User: The target is endoglucanase from Acetivibrio cellulolyticus.

Target sequence: MQTGFNLSIDTVEGNPGSSVVVPVKLSGISKNGISTADFTVTYDATKLEYISGDAGSIVTNPGVNFGINKESDGKLKVLFLDYTMSTGYISTDGVFANLNFNIKSSAAIGSKAEVSISGTPTFGDSTLTPVVAKVTNGAVNLE

Starting minibinder: DETLRERLMRYRSPEDFEDVSEEELEEALGYLERGIAFLERRLEEGEGLSDEEREFIERGLREFRALRDRVREVLEYVRRNPGRRRR

Folding the sequences together gives this model.
């Protein structure tokens, strides 16, 4: 069975005028863990307004190691580096980040707001040796 | 026990690290050098880099560069004083 390291964004449902959480997940993390991450998330800013991003439960020492920054409407930059150099690598598959959005009241029911990885994400294991990620994009289905 | 990073944060002199293997020091240096390169690359890719993101990266660089310099100093000392490592 092919296994590998995956970066995935969930597809979730939400209502125009309300808020929604879009999980960003890591899976297939090897025994060597993950100690760096640098990637860009794009989202449909005609339908979604970014509120904030929180480190997921698998992220170690998130106040120090983790940051999400809105670069412009529709574009988020995500950065993780294990500053402990030894024990702070991510070793468990799960939620890496939670993206909080408002769904614009003008967004059409039945439509989809895409939430995607832009470009090639960069990851490193516990020695900061590059790890290639397979990407699965997500969305908010409006209902 | 206190980690190598924690000991390096309290750095006084390379003699304090005579118990640390050359292999462990080299691994730490490699991590620090790759971490610095990772953060520098993020700054160089800085189309639309926010002030907050810049501060986050620059804080990390200051810390890692300080640690790297300390590890280099310890490695230089250890390599020049092999007899003292047998304590």
């Amino acid at each position: 069975m092919q296994t590998g390291f995956n970066l995935s964004i969930d597809t979730v449902e939400g209502n125009p005028g309300s808020s929604v959480v879009v999980p960003v997940k890591l899976s297939g993390i090897s025994k060597n863990g993950i100690s760096t991450a640098d990637f860009t998330v794009t989202y449909d800013a005609t339908k979604l307004e970014y509120i904030s991003g929180d480190a997921g439960s698998i992220v170690t020492n998130p106040g120090v190691n983790f940051g999400i920054n809105k670069e412009s409407d529709g574009k988020l930059k995500v950065l993780f580096l294990d500053y402990t150099m030894s024990t702070g690598y991510i070793s468990t598959d799960g939620v890496f980040a939670n993206l909080n959005f408002n769904i614009k009241s003008s967004a059409a029911i039945g439509s989809k707001a895409e939430v995607s990885i832009s470009g090639t994400p960069t990851f490193g294991d516990s020695t900061l040796t590059p790890v290639v990620a397979k990407v699965t994009n997500g969305a908010v289905n409006l209902e | 026990d206190e980690t190598l990073r924690e000991r390096l944060m309290r750095y006084r002199s390379p003699e304090d690290f005579e118990d640390v293997s050359e292999e462990e020091l080299e691994e730490a240096l490699g991590y620090l050098e790759r971490g610095i390169a990772f953060l520098e690359r993020r700054l160089e890719e800085g189309e639309g880099l926010s002030d907050e993101e810049r501060e986050f990266i620059e804080r990390g660089l200051r810390e890692f560069r300080a640690l790297r310099d300390r590890v280099r100093e310890v490695l230089e000392y250890v390599r020049r004083n092999p007899g003292r490592r047998r304590r």

Reply: All structures and binding effects here are computed predictions, not laboratory measurements.

User: What happens if the binder gets L to W at position 32 and F to W at position 56?

Reply: Predicted binding is sharply reduced. In the starting design, our reference, L32 in helix 2 rests against target M85, and F56 in helix 3 against target V64, F66 and L79. The mutant has no reliable placement. Either tryptophan may be too bulky for these hydrophobic contacts.

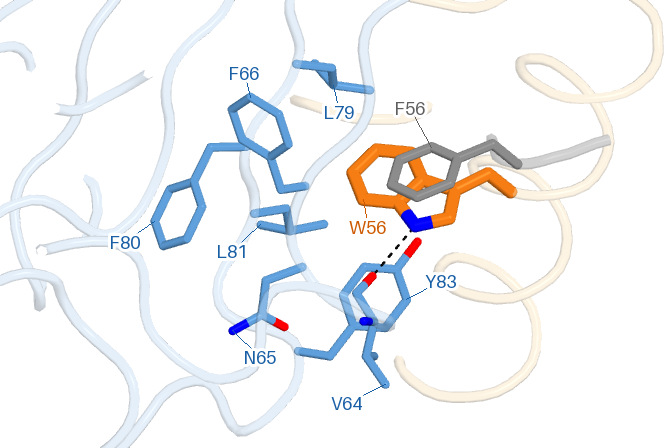
F to W at binder position 56 near target V64, F66 and L79, with the old side chain gray, the new one orange and target residues blue. Dashes in these pictures mark polar contacts in a single prediction; some don't hold up in repeat predictions, and the text doesn't count them.

User: And G to A at position 35?

Reply: This is predicted to weaken binding greatly. G35, in helix 2, grazes target L81 and L128; alanine grazes only L128. Binder G60 gains a backbone hydrogen bond to target Y83, but binder Y31 loses target S35. The added methyl may disturb the helix's close approach.

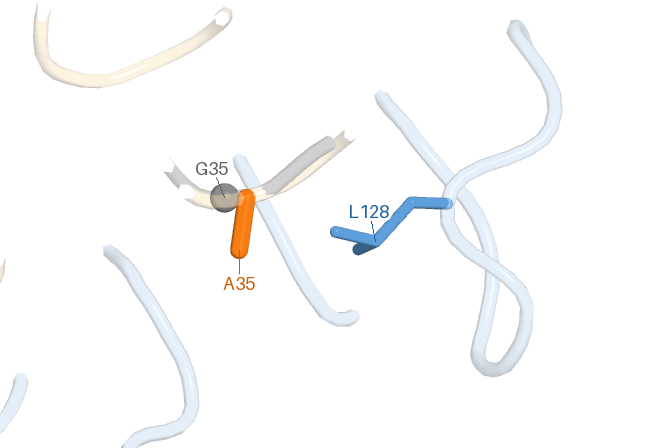
G to A at binder position 35, with target L128.

User: What about L to M at position 49?

Reply: Predicted binding is improved, making this the reference. Neither side chain at this loop position touches the target consistently, so the contacts leave the gain unexplained.

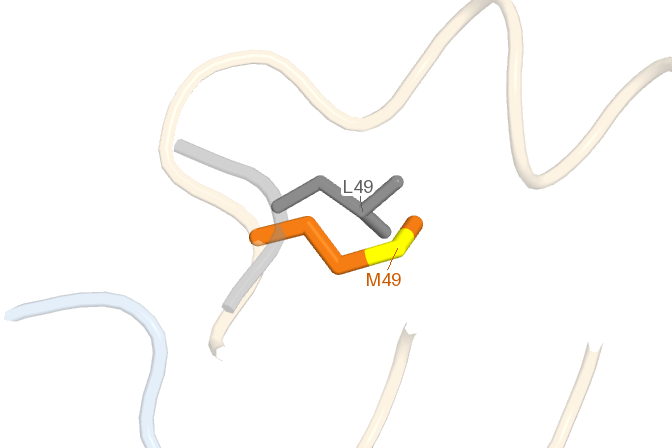
L to M at binder position 49, with no target residue close enough to draw.

User: How does F to W at position 38 fare?

Reply: The predicted effect is strongly negative. F38, in helix 2, lies across target strand residues T36, A37, D38, L79 and L81. The mutant finds no dependable pose, suggesting that the larger ring does not fit this reference.

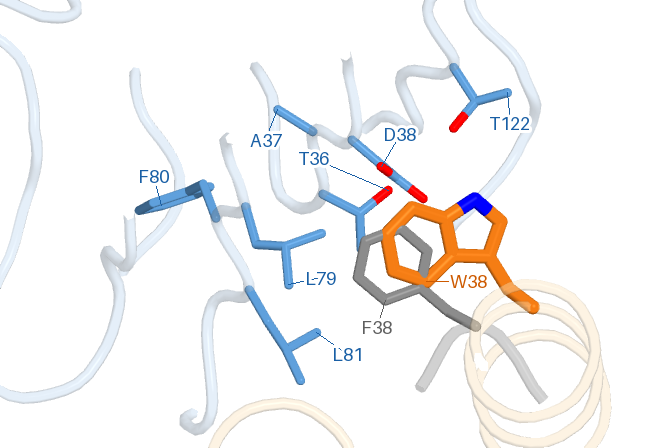
F to W at binder position 38, near target T36, A37, D38, L79 and L81.

User: What does R to Y at position 5 do?

Reply: Predicted binding is essentially unchanged, so the reference stays. R5, in helix 1, hydrogen-bonds to the backbone of target Y83 and touches T84. Tyrosine packs against both, perhaps making up for the lost bond.

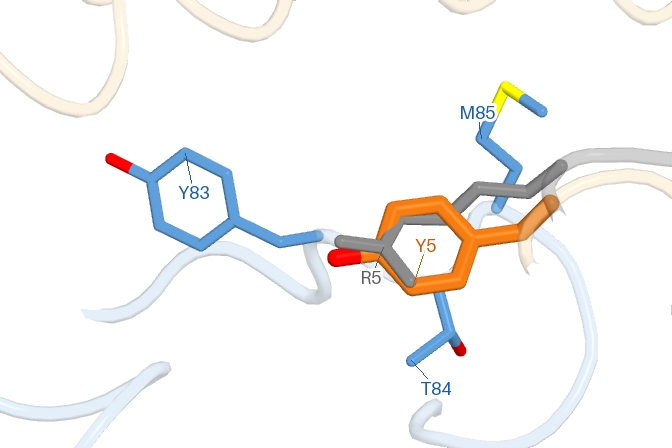
R to Y at binder position 5, with target Y83, T84 and M85.

User: Suppose F to W at position 38 comes with E to S at position 53?

Reply: The pair is predicted to improve binding and becomes the reference. W38 keeps target T36, A37 and D38, trading L79 and L81 for T122. In helix 3, E53 only leans on target N69, whereas S53 hydrogen-bonds to N69 and E71 and touches K77. Binder S50 also gains hydrogen bonds to E71.

A small, neutral side chain may suit the acidic E71 better than glutamate does. Serine turns an unfavorable W38 mutant into a favorable one, though its effect alone is unknown.

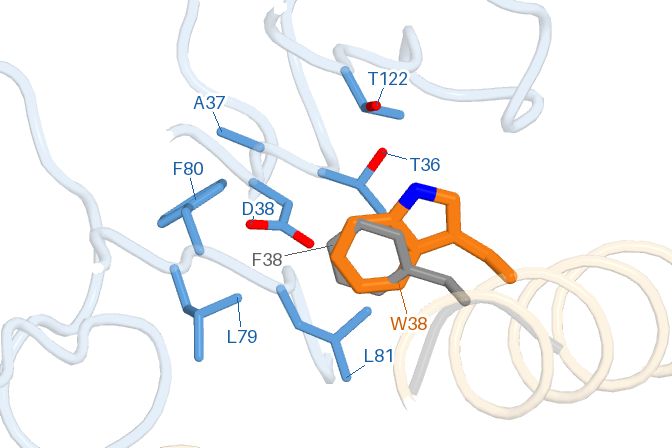
F to W at binder position 38, near target T36, A37, D38 and T122.

User: What about M to F at position 49, F to L at 56 and R to L at 59?

Reply: By the model, this mutant is far less likely to bind. In the reference, M49 skims target E71, F56 covers target N65 to G67 and L79 to L81, and R59, in helix 3, hydrogen-bonds to target Y83 and the V64 backbone. No convincing pose emerges. Leucine may underfill the space at 56, but any of the three could be responsible.

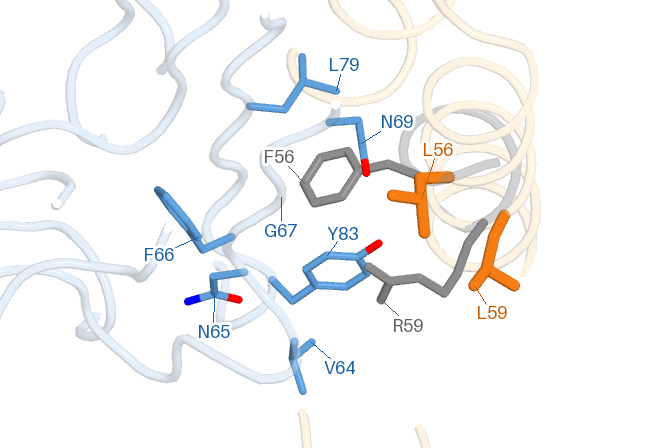
F to L at 56 and R to L at 59, laid onto the earlier design's pose near target V64, F66, L79 and Y83.

User: And E to W at position 63?

Reply: It is predicted to impair binding. Both side chains pack from helix 3 against target Y83, so the big ring adds no partner. Binder R5 stops packing on Y83 and binder Y31 loses target S35, possibly because the bulk shifts the interface.

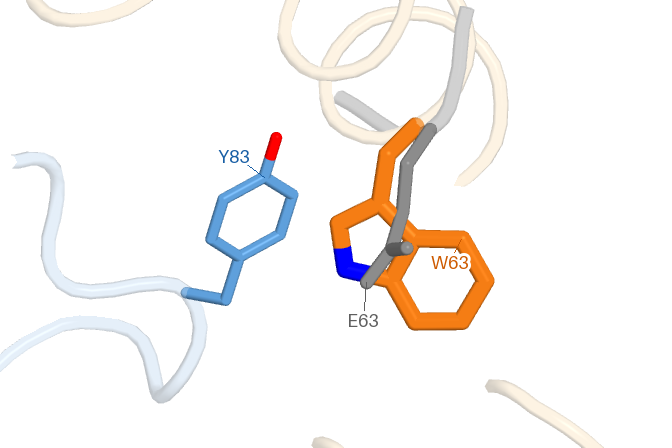
E to W at binder position 63, with target Y83.

User: How about L to I at position 32, S to R at 50 and G to A at 60?

Reply: Predicted binding is reduced. I32 retains target M85. In the loop, R50 keeps the backbone hydrogen bond to target E71 but loses serine's side-chain bond, and forms no salt bridge despite its charge. In helix 3, A60 packs on target Y83 where glycine made a backbone hydrogen bond. The lost bonds may matter, but their effects cannot be separated.

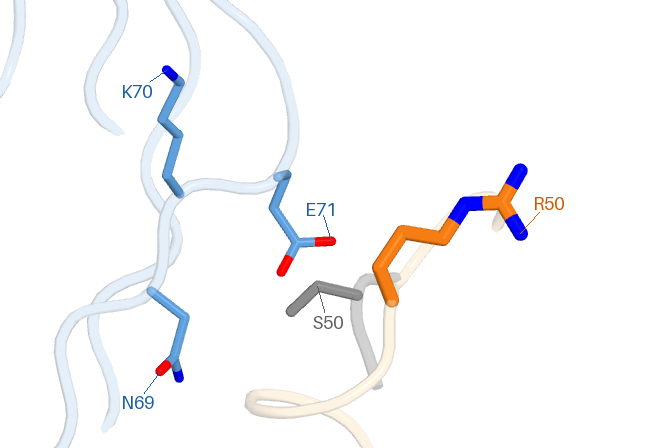
S to R at binder position 50, with target N69, K70 and E71.

User: What follows from L to M at position 32, L to Y at 39 and E to V at 63?

Reply: Together they are predicted to weaken binding substantially. Each keeps its target partner: M85, L81 and Y83, respectively. Binder Y31, however, loses target S35 and its hydrogen bond to the D82 backbone, while gaining T127. This suggests a shift of helix 2, with no single mutation clearly responsible.

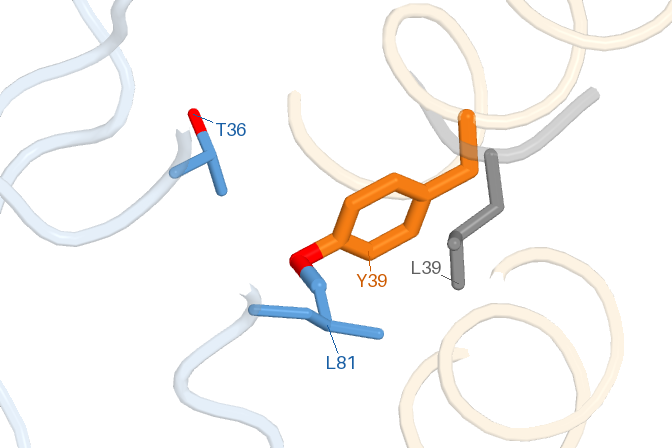
L to Y at binder position 39, with target T36 and L81.

User: And L to Y at position 39 with E to Y at 52 and R to K at 59?

Reply: The predicted effect is large and negative. Y39 adds target T36 to L81, and Y52, in helix 3, adds target G67 and I68 to N69. K59 loses both of arginine's hydrogen bonds, and binder S53 loses its bond to N69. The extra aromatic packing may come at the expense of the polar fit.

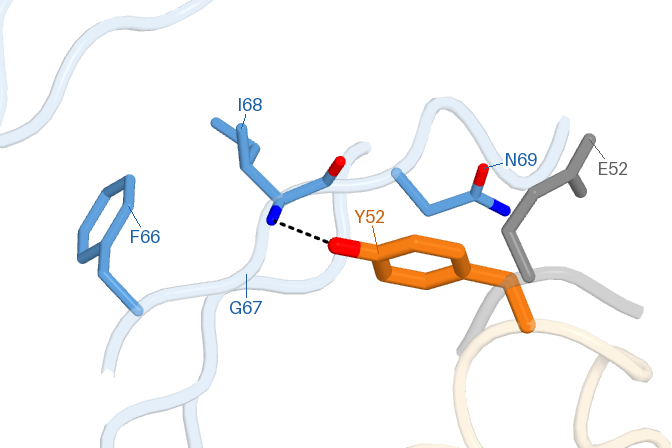
E to Y at binder position 52, with target F66, G67, I68 and N69.

User: What about E to L at position 2, R to Y at 5 and R to F at 59?

Reply: This combination is predicted to strengthen binding and becomes the reference. Position 2, in a loop, has no lasting target contact either way. Y5 exchanges arginine's hydrogen bond for wider packing on target Y83, T84 and M85. F59 likewise packs on target V64 and Y83 instead of hydrogen-bonding. Rings plausibly suit this largely hydrophobic surface, but Y5 alone is neutral in an earlier reference, and no single mutation can take the credit.

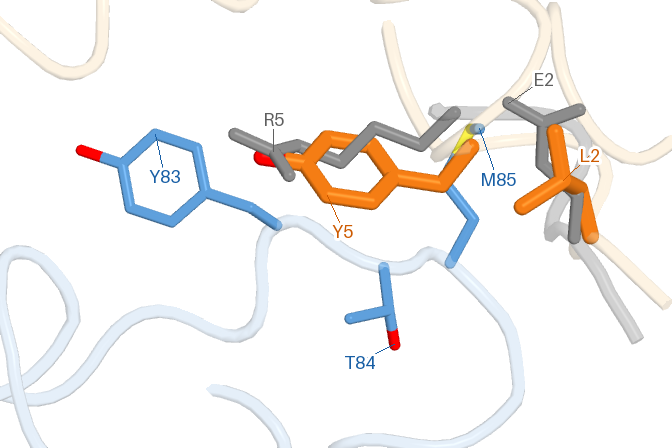
R to Y at binder position 5 and E to L at 2, with target Y83, T84 and M85.

User: What does R to S at position 34 do?

Reply: Predicted binding is severely reduced. From helix 2, R34 hydrogen-bonds to the backbone of target T127 and lies against L128. The mutant cannot be placed with confidence; serine is probably too short to reach that loop.

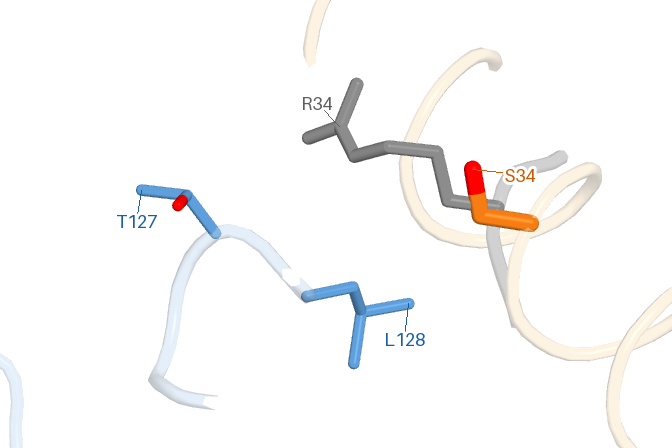
R to S at binder position 34, with target T127 and L128.

User: And G to A at position 35 in this reference?

Reply: It is predicted to impair binding again, though less drastically. Both residues only brush target L128, but binder Y31 loses target S35, S126 and its bond to the D82 backbone. Y31 suffers in both alanine mutants, suggesting that glycine helps it settle into place.

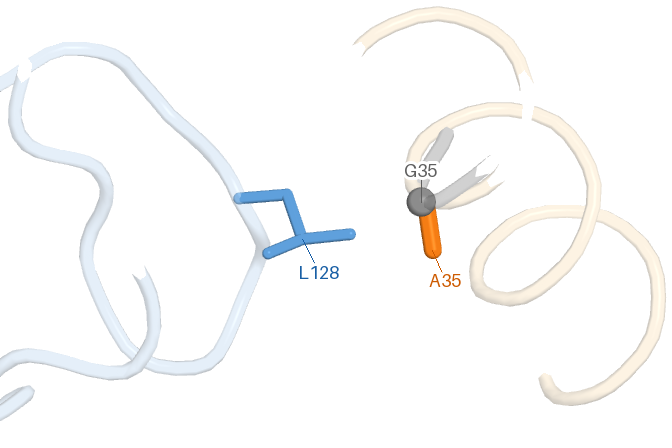
G to A at binder position 35, beside target L128.

User: What if we revert M to L at position 49 and F to R at 59?

Reply: Predicted binding is about the same, and the reference stays. L49 skims target K77 as well as E71, while R59 keeps target V64 but loses Y83. Unless the effects cancel, neither M49 nor F59 seems essential here.

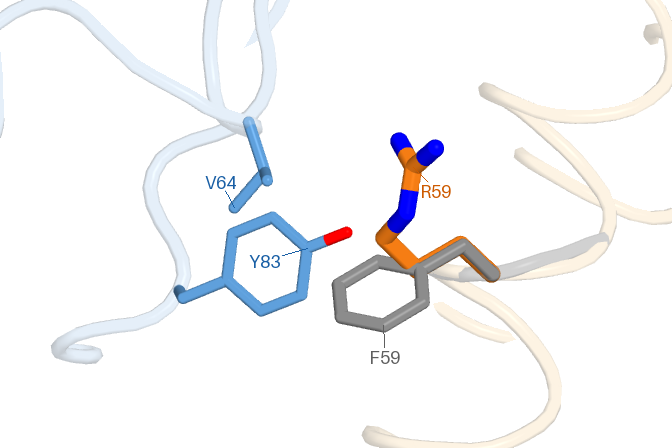
F to R at binder position 59, with target V64 and Y83.

User: How about D to R at position 69?

Reply: The predicted effect is neutral, so it is not kept. Neither residue at this helix 3 position makes persistent target contact, which may explain why reversing the charge matters little.

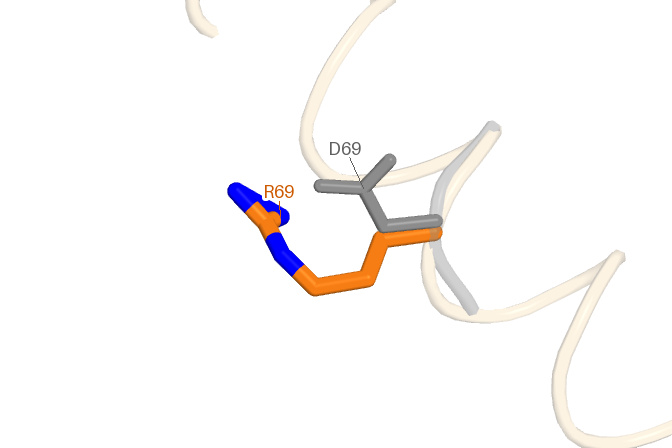
D to R at binder position 69, with no target residue near enough to show.

User: Which design is best overall, and what does this target want?

Reply: The best carries L2, Y5, W38, M49, S53 and F59. It has a confidently modelled interface and is predicted to bind far better than the start.

Final sequence: DLTLYERLMRYRSPEDFEDVSEEELEEALGYLERGIAWLERRLEEGEGMSDESREFIEFGLREFRALRDRVREVLEYVRRNPGRRRR

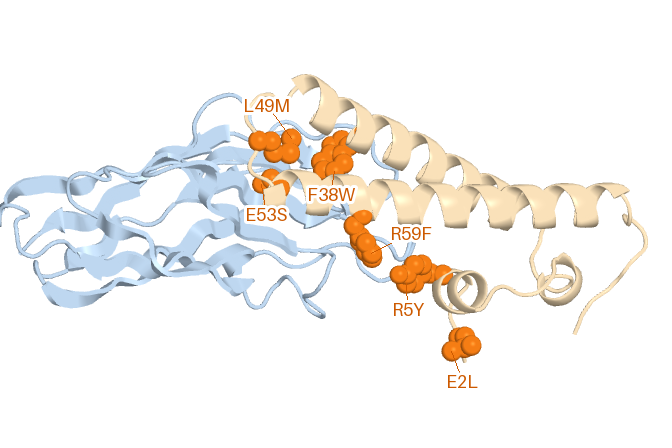
The final complex, with the target pale blue, the binder pale orange and side chains that differ from the start as orange spheres.

The predictions favor hydrophobic packing across the target's strands and the Y83 to M85 loop, bordered by hydrogen bonds. Binder F56 covers target F66 and L79 to L81, F64 meets L81 and Y83, and leucines at 32 and 39 meet M85 and L81. Positions 5 and 59 accept either an aromatic ring or arginine.

On helix 2, the predictions favor Y31 bonding to the target's D82 backbone, a long R34 reaching T127, glycine at 35, and R42 forming a salt bridge with target D38. Small hydroxyl side chains at 50 and 53 suit target N69 and E71, and W38 is favored only alongside S53.

They argue against shortening R34, enlarging G35, placing tryptophan at 63 or dislodging Y31. Replacements at 32, 39 and 56 also fare poorly, though these appear only in combination with other mutations.